The target is a cyclophilin TM1367-like domain-containing protein. Its binding site combines strands rich in aromatic residues with neighbouring loops, and the binder is a nanobody that reaches it through three variable loops, CDR1 to CDR3. All structures and binding outcomes here are computed predictions, not laboratory measurements.

Target sequence: MGDRQVQISAGNLTVTATLNDLDTANQLWESLPVTGRVEIWGDEIYFSIPVAAEEELDSQETVESGTVAYWPPGSALCLFWGPTPISAPGEIRPASAVNVIGVLDCDPTLLAQVPSGATIIVEKAGG

Starting nanobody: QVQLVESGGGLVQPGGSLRLSCAASGIDFSRNPMGWYRQAPGKQRELVARSYPGGYKNYADSVKGRFTISRDNDKSTVYLQMNSLKPEDTAVYYCNIFYFDFPPYRMLESWGQGTQVTVSS

Backbone model:
Amino acid sequence: MGDRQVQISAGNLTVTATLNDLDTANQLWESLPVTGRVEIWGDEIYFSIPVAAEEELDSQETVESGTVAYWPPGSALCLFWGPTPISAPGEIRPASAVNVIGVLDCDPTLLAQVPSGATIIVEKAGG
Amino acid sequence: QVQLVESGGGLVQPGGSLRLSCAASGIDFSRNPMGWYRQAPGKQRELVARSYPGGYKNYADSVKGRFTISRDNDKSTVYLQMNSLKPEDTAVYYCNIFYFDFPPYRMLESWGQGTQVTVSS
């Protein structure tokens, strides 16, 4: 019931994601809109955001396709649709543990069309 | 600037053992994935083992049970203990690190210069 949707505009792509209620997700929500430049690392988009959150107790070293996550070492928002350069077969592995804060509402492989360096904007949806 | 220096290679008989070391400088690597790769002449570089910050380790099938990766965060050093060596393990062994740089705010990759391992009678 407390589902909070964000709109993610990256290059020519616009998608939505649903945030969970973890503290990191709340901090992102309160900081929206955020903007940056797309960086690509395998099948991951990431960019730094103005959120300084600590690694949460339930942080994860692997994630699923469609995960929206926060990576504390880079203060980065991360979107995953497949393996990263350090993933073993059959897994999706961030550089180190991430706080999982949401899930994309679309086919995550759509993100593969977004070029490195594109402007990315994340904002509250439905407003 | 991140620098990686491998050591511990050499000539060893089949069935022998070697311990490779990779010393990192310019970074506190405790939060970074580090790997050992190898490249035999005329072949592509291949992953041998990777150590992840959370303690998980991954090994190539060809070395599983014979090689062990470990790290000493206090010495900024990662090790590859190689036992039961075979002629097909002959290669230049490289260590590798992925890290986030500020700026340019992106994941980067650094490699060592390599250390030769030769397994021969």

Numbering is sequential along each chain, without an antibody scheme. Initially, binder Pro33, Arg50, Tyr52 and Phe98 surround target Ile86, while Phe100 and Met107 cover target Tyr46 and Trp71. Each round mutates the template, the best nanobody so far.

## Round 1: Arg106 to Lys

Changing Arg106 to Lys in CDR3 improves the modelled interface, and the variant becomes the template. Both side chains lie against target Glu39 and Tyr46, keeping a positive charge near the glutamate, so the contacts do not explain the gain.

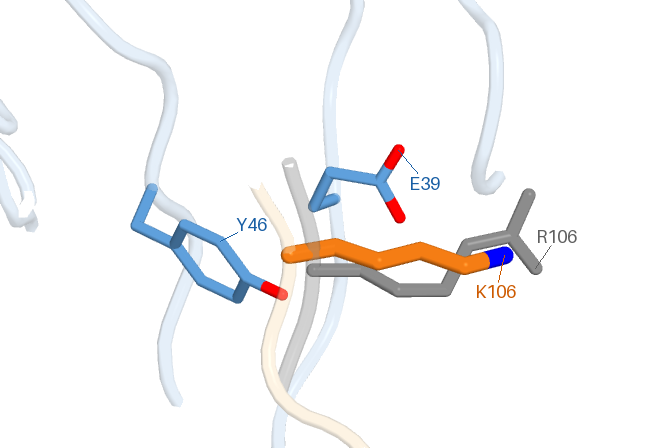
Arg106 to Lys, with the old side chain gray, the new one orange, and target Glu39 and Tyr46 blue. In every panel, a dashed line is a polar contact in that particular model; the discussion ignores those that don't recur across predictions.

## Round 2: Phe98 to Tyr

Phe98 to Tyr in CDR3 scores below the template. The ring keeps target Trp41 and Ile86 but loses Pro85. Elsewhere, binder Met107 leaves target Ala95 and binder Arg31 reaches target Pro73. In this template, the added hydroxyl may shift how the nanobody sits.

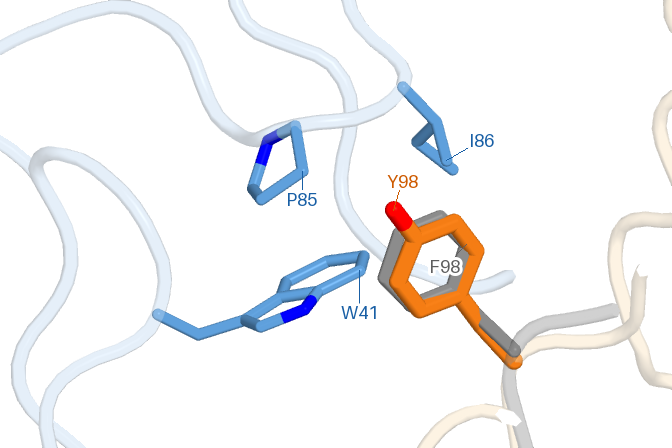
Phe98 to Tyr beside target Trp41, Pro85 and Ile86.

## Round 3: Tyr52 to Leu and Phe100 to Leu

With Tyr52 to Leu in CDR2 and Phe100 to Leu in CDR3, predicted affinity is lower. Leu52 still touches target Ile86 and Arg93 but cannot supply tyrosine's hydrogen bond to the Ile86 backbone. Leu100 keeps target Trp71 while losing Tyr46 and Gly74. Binder Phe102 and Met107 also lose target Gly74 and Ala95, respectively. Either mutation could be responsible.

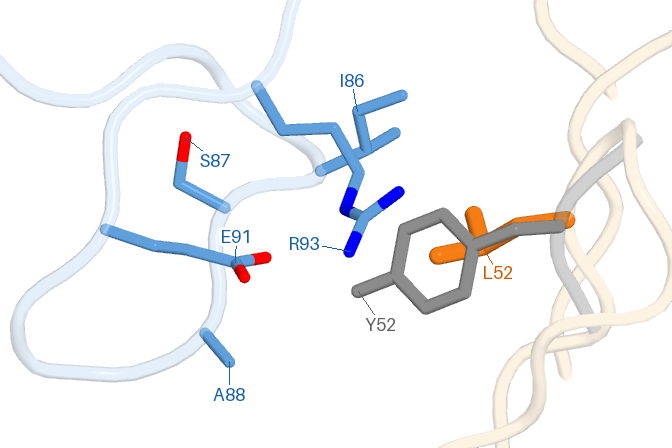
Tyr52 to Leu near target Ile86, Ser87 and Arg93.

## Round 4: Pro53 to Val

Pro53 to Val in CDR2 scores far below the template. Proline rests against target Ser96, but the variant cannot be placed reliably, leaving no new contacts to interpret. Proline's rigidity may matter to this version of the loop.

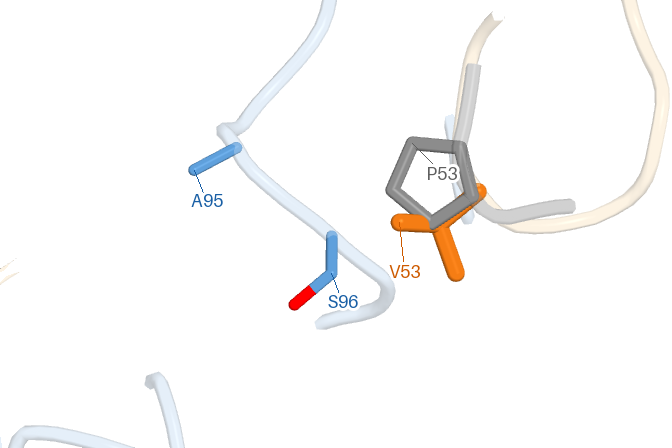
Pro53 to Val, overlaid on the template's pose, near target Ala95 and Ser96.

## Round 5: Tyr56 to Ser

Tyr56 to Ser in CDR2 is predicted to stabilize the complex greatly and is carried forward. Tyrosine leans on target Arg93, whereas serine only grazes Arg93 and Glu61. A bulky ring here may cost more in crowding than its contact repays.

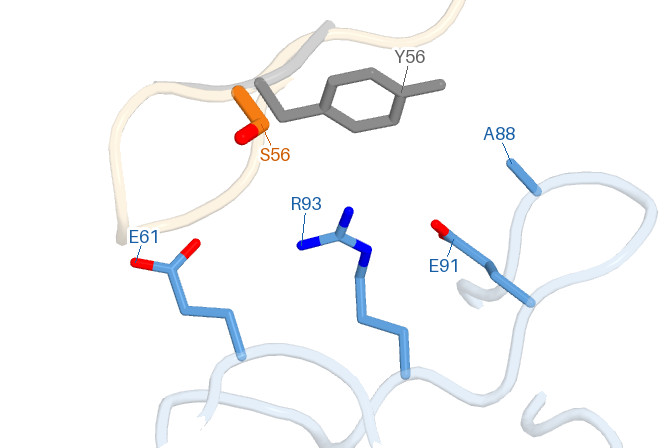
Tyr56 to Ser near target Glu61, Ala88, Glu91 and Arg93.

## Round 6: Asn58 to Tyr

Asn58 to Tyr in CDR2 scores about level with the template and is not kept. Asparagine just brushes target Ala88, while tyrosine lies against Ala88 and Pro89. Covering more surface brings no evident benefit here.

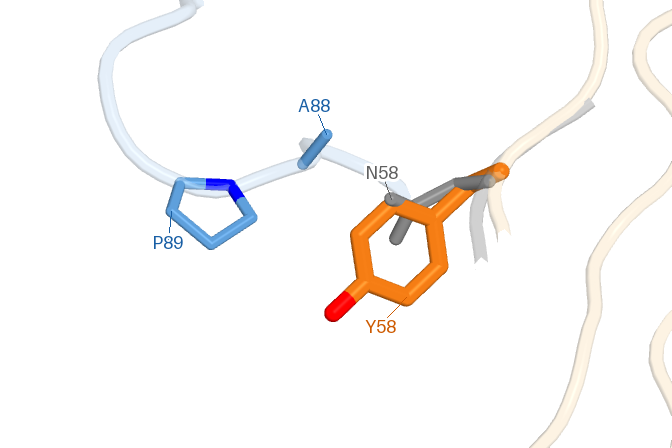
Asn58 to Tyr beside target Ala88 and Pro89.

## Round 7: Phe98 to Tyr

Phe98 to Tyr, now alongside Ser56, leaves predicted affinity about the same, and Phe98 stays. This time tyrosine preserves the contacts with target Trp41, Pro85 and Ile86. Comparison with round 2 suggests that a mutation's cost depends on the rest of the binder.

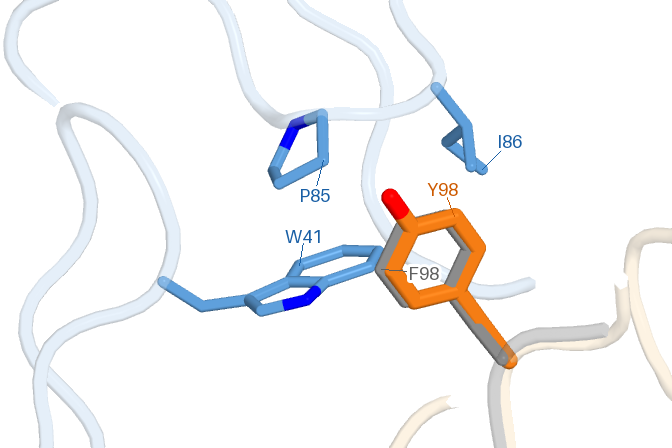
Phe98 to Tyr with target Trp41, Pro85 and Ile86.

## Round 8: Arg50 to Met

After Arg50 to Met in CDR2, the modelled interface is about as good as before, so the template stands. Both residues touch target Ile86, suggesting that this contact uses the side chain's nonpolar length more than its charge.

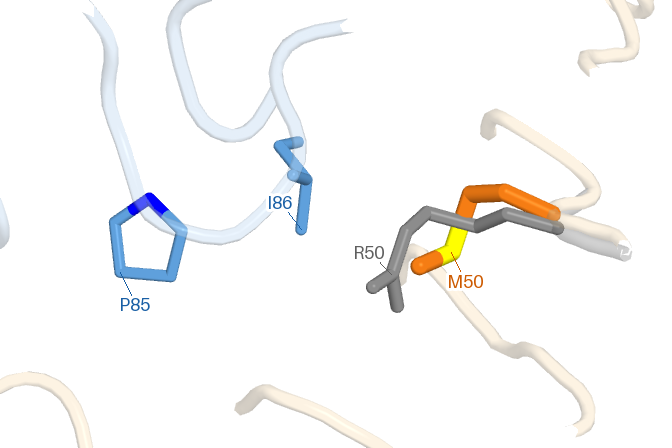
Arg50 to Met near target Pro85 and Ile86.

## Round 9: Phe100 to Met

Phe100 to Met is predicted to destabilize the complex. Methionine retains target Tyr46 and Trp71 but, like leucine earlier, misses Gly74. A flat ring may cover the exposed glycine backbone better than an aliphatic chain can.

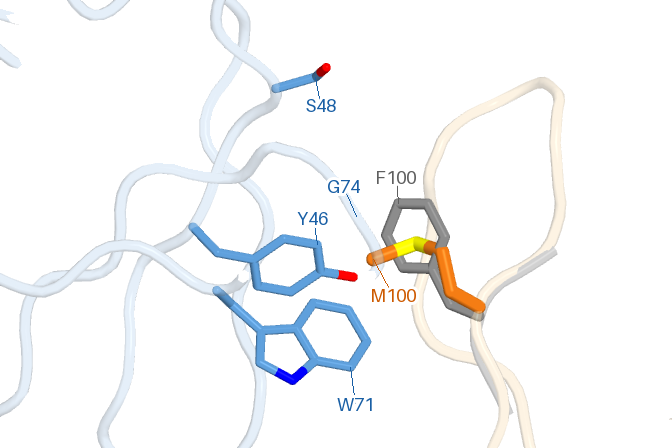
Phe100 to Met among target Tyr46, Ser48, Trp71 and Gly74.

## Round 10: Met34 to Ala and Gly54 to Ser

Together, Met34 to Ala in CDR1 and Gly54 to Ser in CDR2 hardly move predicted affinity, and neither is kept. Position 34 has no consistent target contact either way. Ser54 hydrogen-bonds to target Glu61, which glycine only skims. The bond may add little, or the other mutation may offset it.

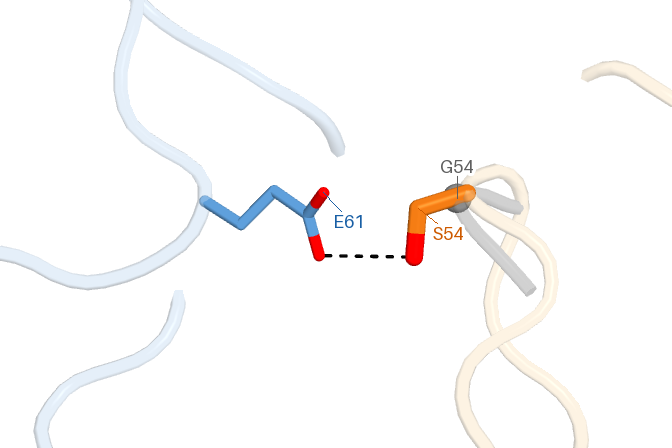
Gly54 to Ser beside target Glu61.

## Round 11: Pro103 to Glu and Leu108 to Tyr

The CDR3 pair Pro103 to Glu and Leu108 to Tyr scores above the template, and both are carried forward. Neither position steadily touches the target, before or after. However, binder Tyr105 now meets target Tyr46 and Phe47 and hydrogen-bonds to the Ser48 backbone, while binder Phe100 and Lys106 release target Tyr46 and Glu39, respectively. The gain probably reflects a rearranged loop, though neither mutation can be credited alone.

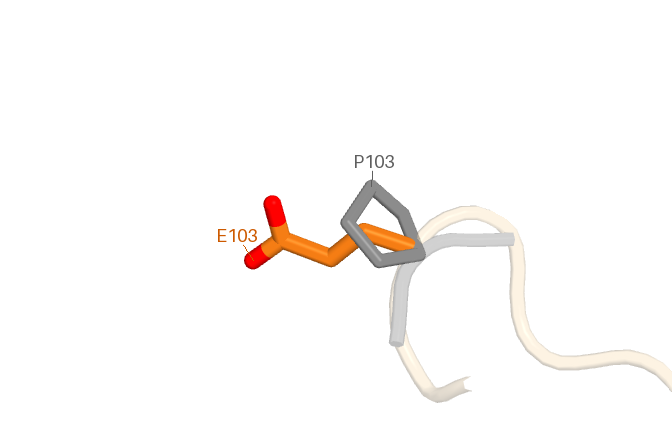
Pro103 to Glu, with no target residue close enough to draw.

## Round 12: Phe100 to Tyr

When Phe100 changes to Tyr, the modelled interface deteriorates. Tyrosine keeps target Trp71 and Gly74, regains Tyr46 and hydrogen-bonds to Ser48, and binder Lys106 and Met107 recover earlier contacts. But binder Tyr105 loses target Tyr46 and Phe47, and binder Phe102 loses target Gly74. The hydroxyl may compete with Tyr105 for the same patch.

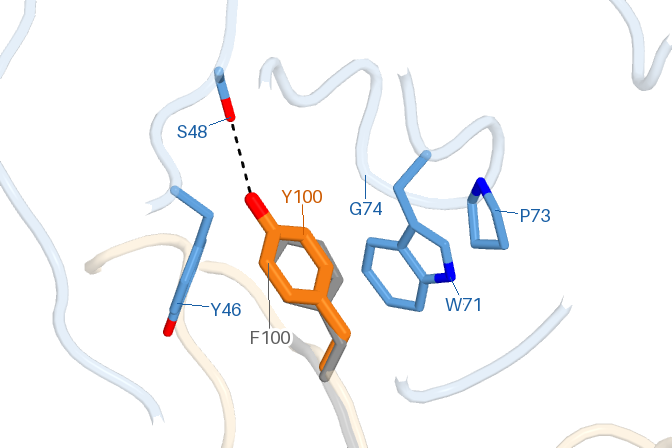
Phe100 to Tyr among target Tyr46, Ser48, Trp71, Pro73 and Gly74.

## Round 13: Phe102 to His

Phe102 to His in CDR3 roughly ties with the template and is not adopted. Contact with target Gly74 gives way to a hydrogen bond to the target's Pro73 backbone, apparently an even trade.

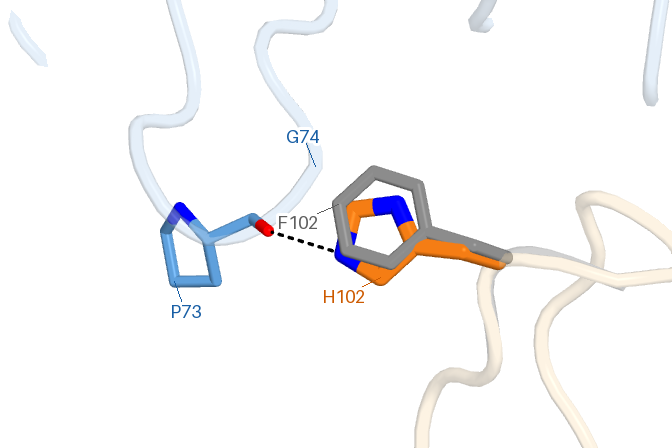
Phe102 to His beside target Pro73 and Gly74.

## Round 14: Ser56 to Val

With Ser56 to Val, predicted affinity is far lower. Both residues only graze target Glu61 and Arg93, but binder Met107 loses target Trp71. Valine's branched, nonpolar side chain may distort CDR2 and shift the binder. Together with round 5, this suggests that position 56 suits something small and polar.

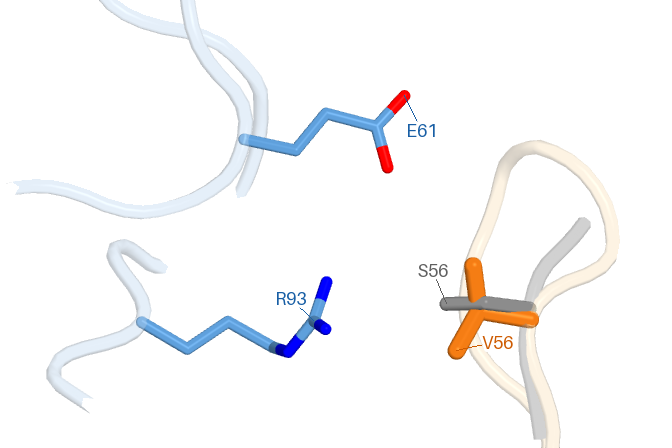
Ser56 to Val near target Glu61 and Arg93.

## Round 15: Pro53 to Val

On the current template, Pro53 to Val leaves predicted stability essentially unchanged, and proline stays. Valine maintains the contact with target Ser96. The mutations adopted since round 4 may make the pose less dependent on proline.

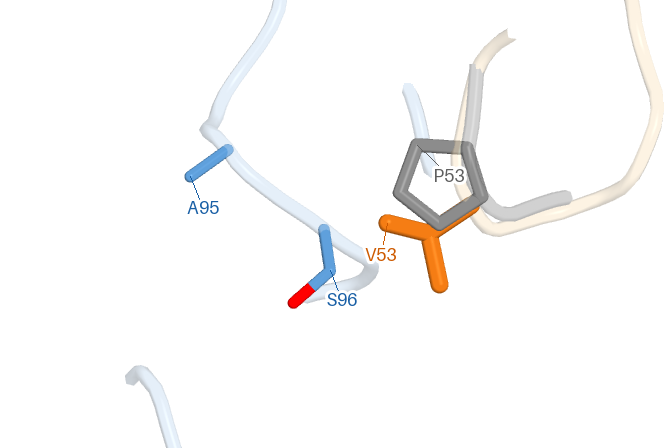
Pro53 to Val beside target Ala95 and Ser96.

## Round 16: Pro53 to Val and Phe102 to His

Combining Pro53 to Val with Phe102 to His scores about the same as the template, which is retained. As they do separately, Val53 touches target Ser96 and His102 exchanges target Gly74 for a hydrogen bond to the Pro73 backbone.

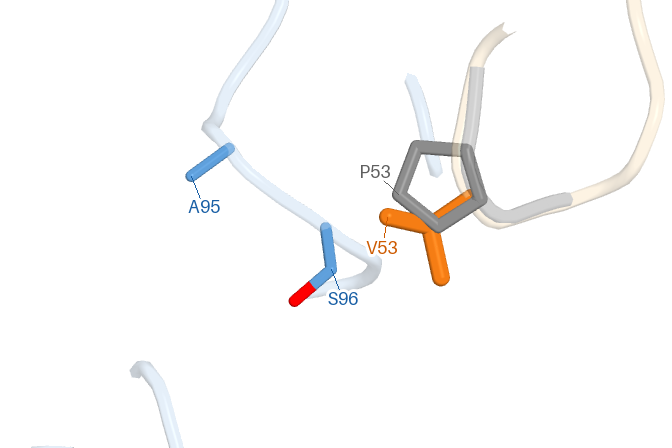
Pro53 to Val with target Ala95 and Ser96.

## What the predictions favor

The best design carries Tyr56 to Ser, Pro103 to Glu, Arg106 to Lys and Leu108 to Tyr. It scores far above the starting nanobody, with a confidently predicted interface.

Final nanobody: QVQLVESGGGLVQPGGSLRLSCAASGIDFSRNPMGWYRQAPGKQRELVARSYPGGSKNYADSVKGRFTISRDNDKSTVYLQMNSLKPEDTAVYYCNIFYFDFEPYKMYESWGQGTQVTVSS

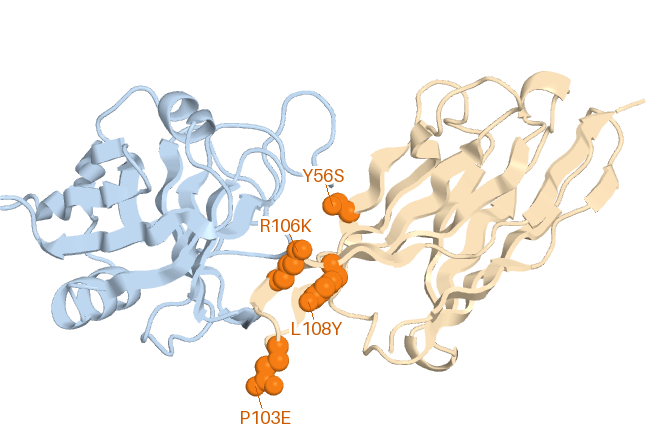
The final complex, with the target pale blue, the binder pale orange and the mutated side chains as orange spheres.

The predictions favor a binder that holds two patches. At the target's Ile86 loop, binder Pro33, Arg50 and Phe98 supply nonpolar contact, and Tyr52 adds a ring and a hydrogen bond to the target backbone. On the aromatic strands, binder Met107 lies against target Trp41 and Trp71 while its backbone hydrogen-bonds to Tyr46. Binder Phe100 spans target Trp71 and Gly74, and binder Tyr105 covers target Tyr46 and Phe47 while hydrogen-bonding to the Ser48 and Gly74 backbones.

Around this core, the favored binder has a small polar serine at 56, lysine at 106, and Glu103 together with Tyr108. Positions 50, 58 and 102 tolerate the replacements tried, whereas tolerance at 53 and 98 depends on the template. The predictions argue against bulky or branched residues at 56, against replacing phenylalanine at 100, and against new hydrogen bonds that come at the expense of Tyr105's contacts.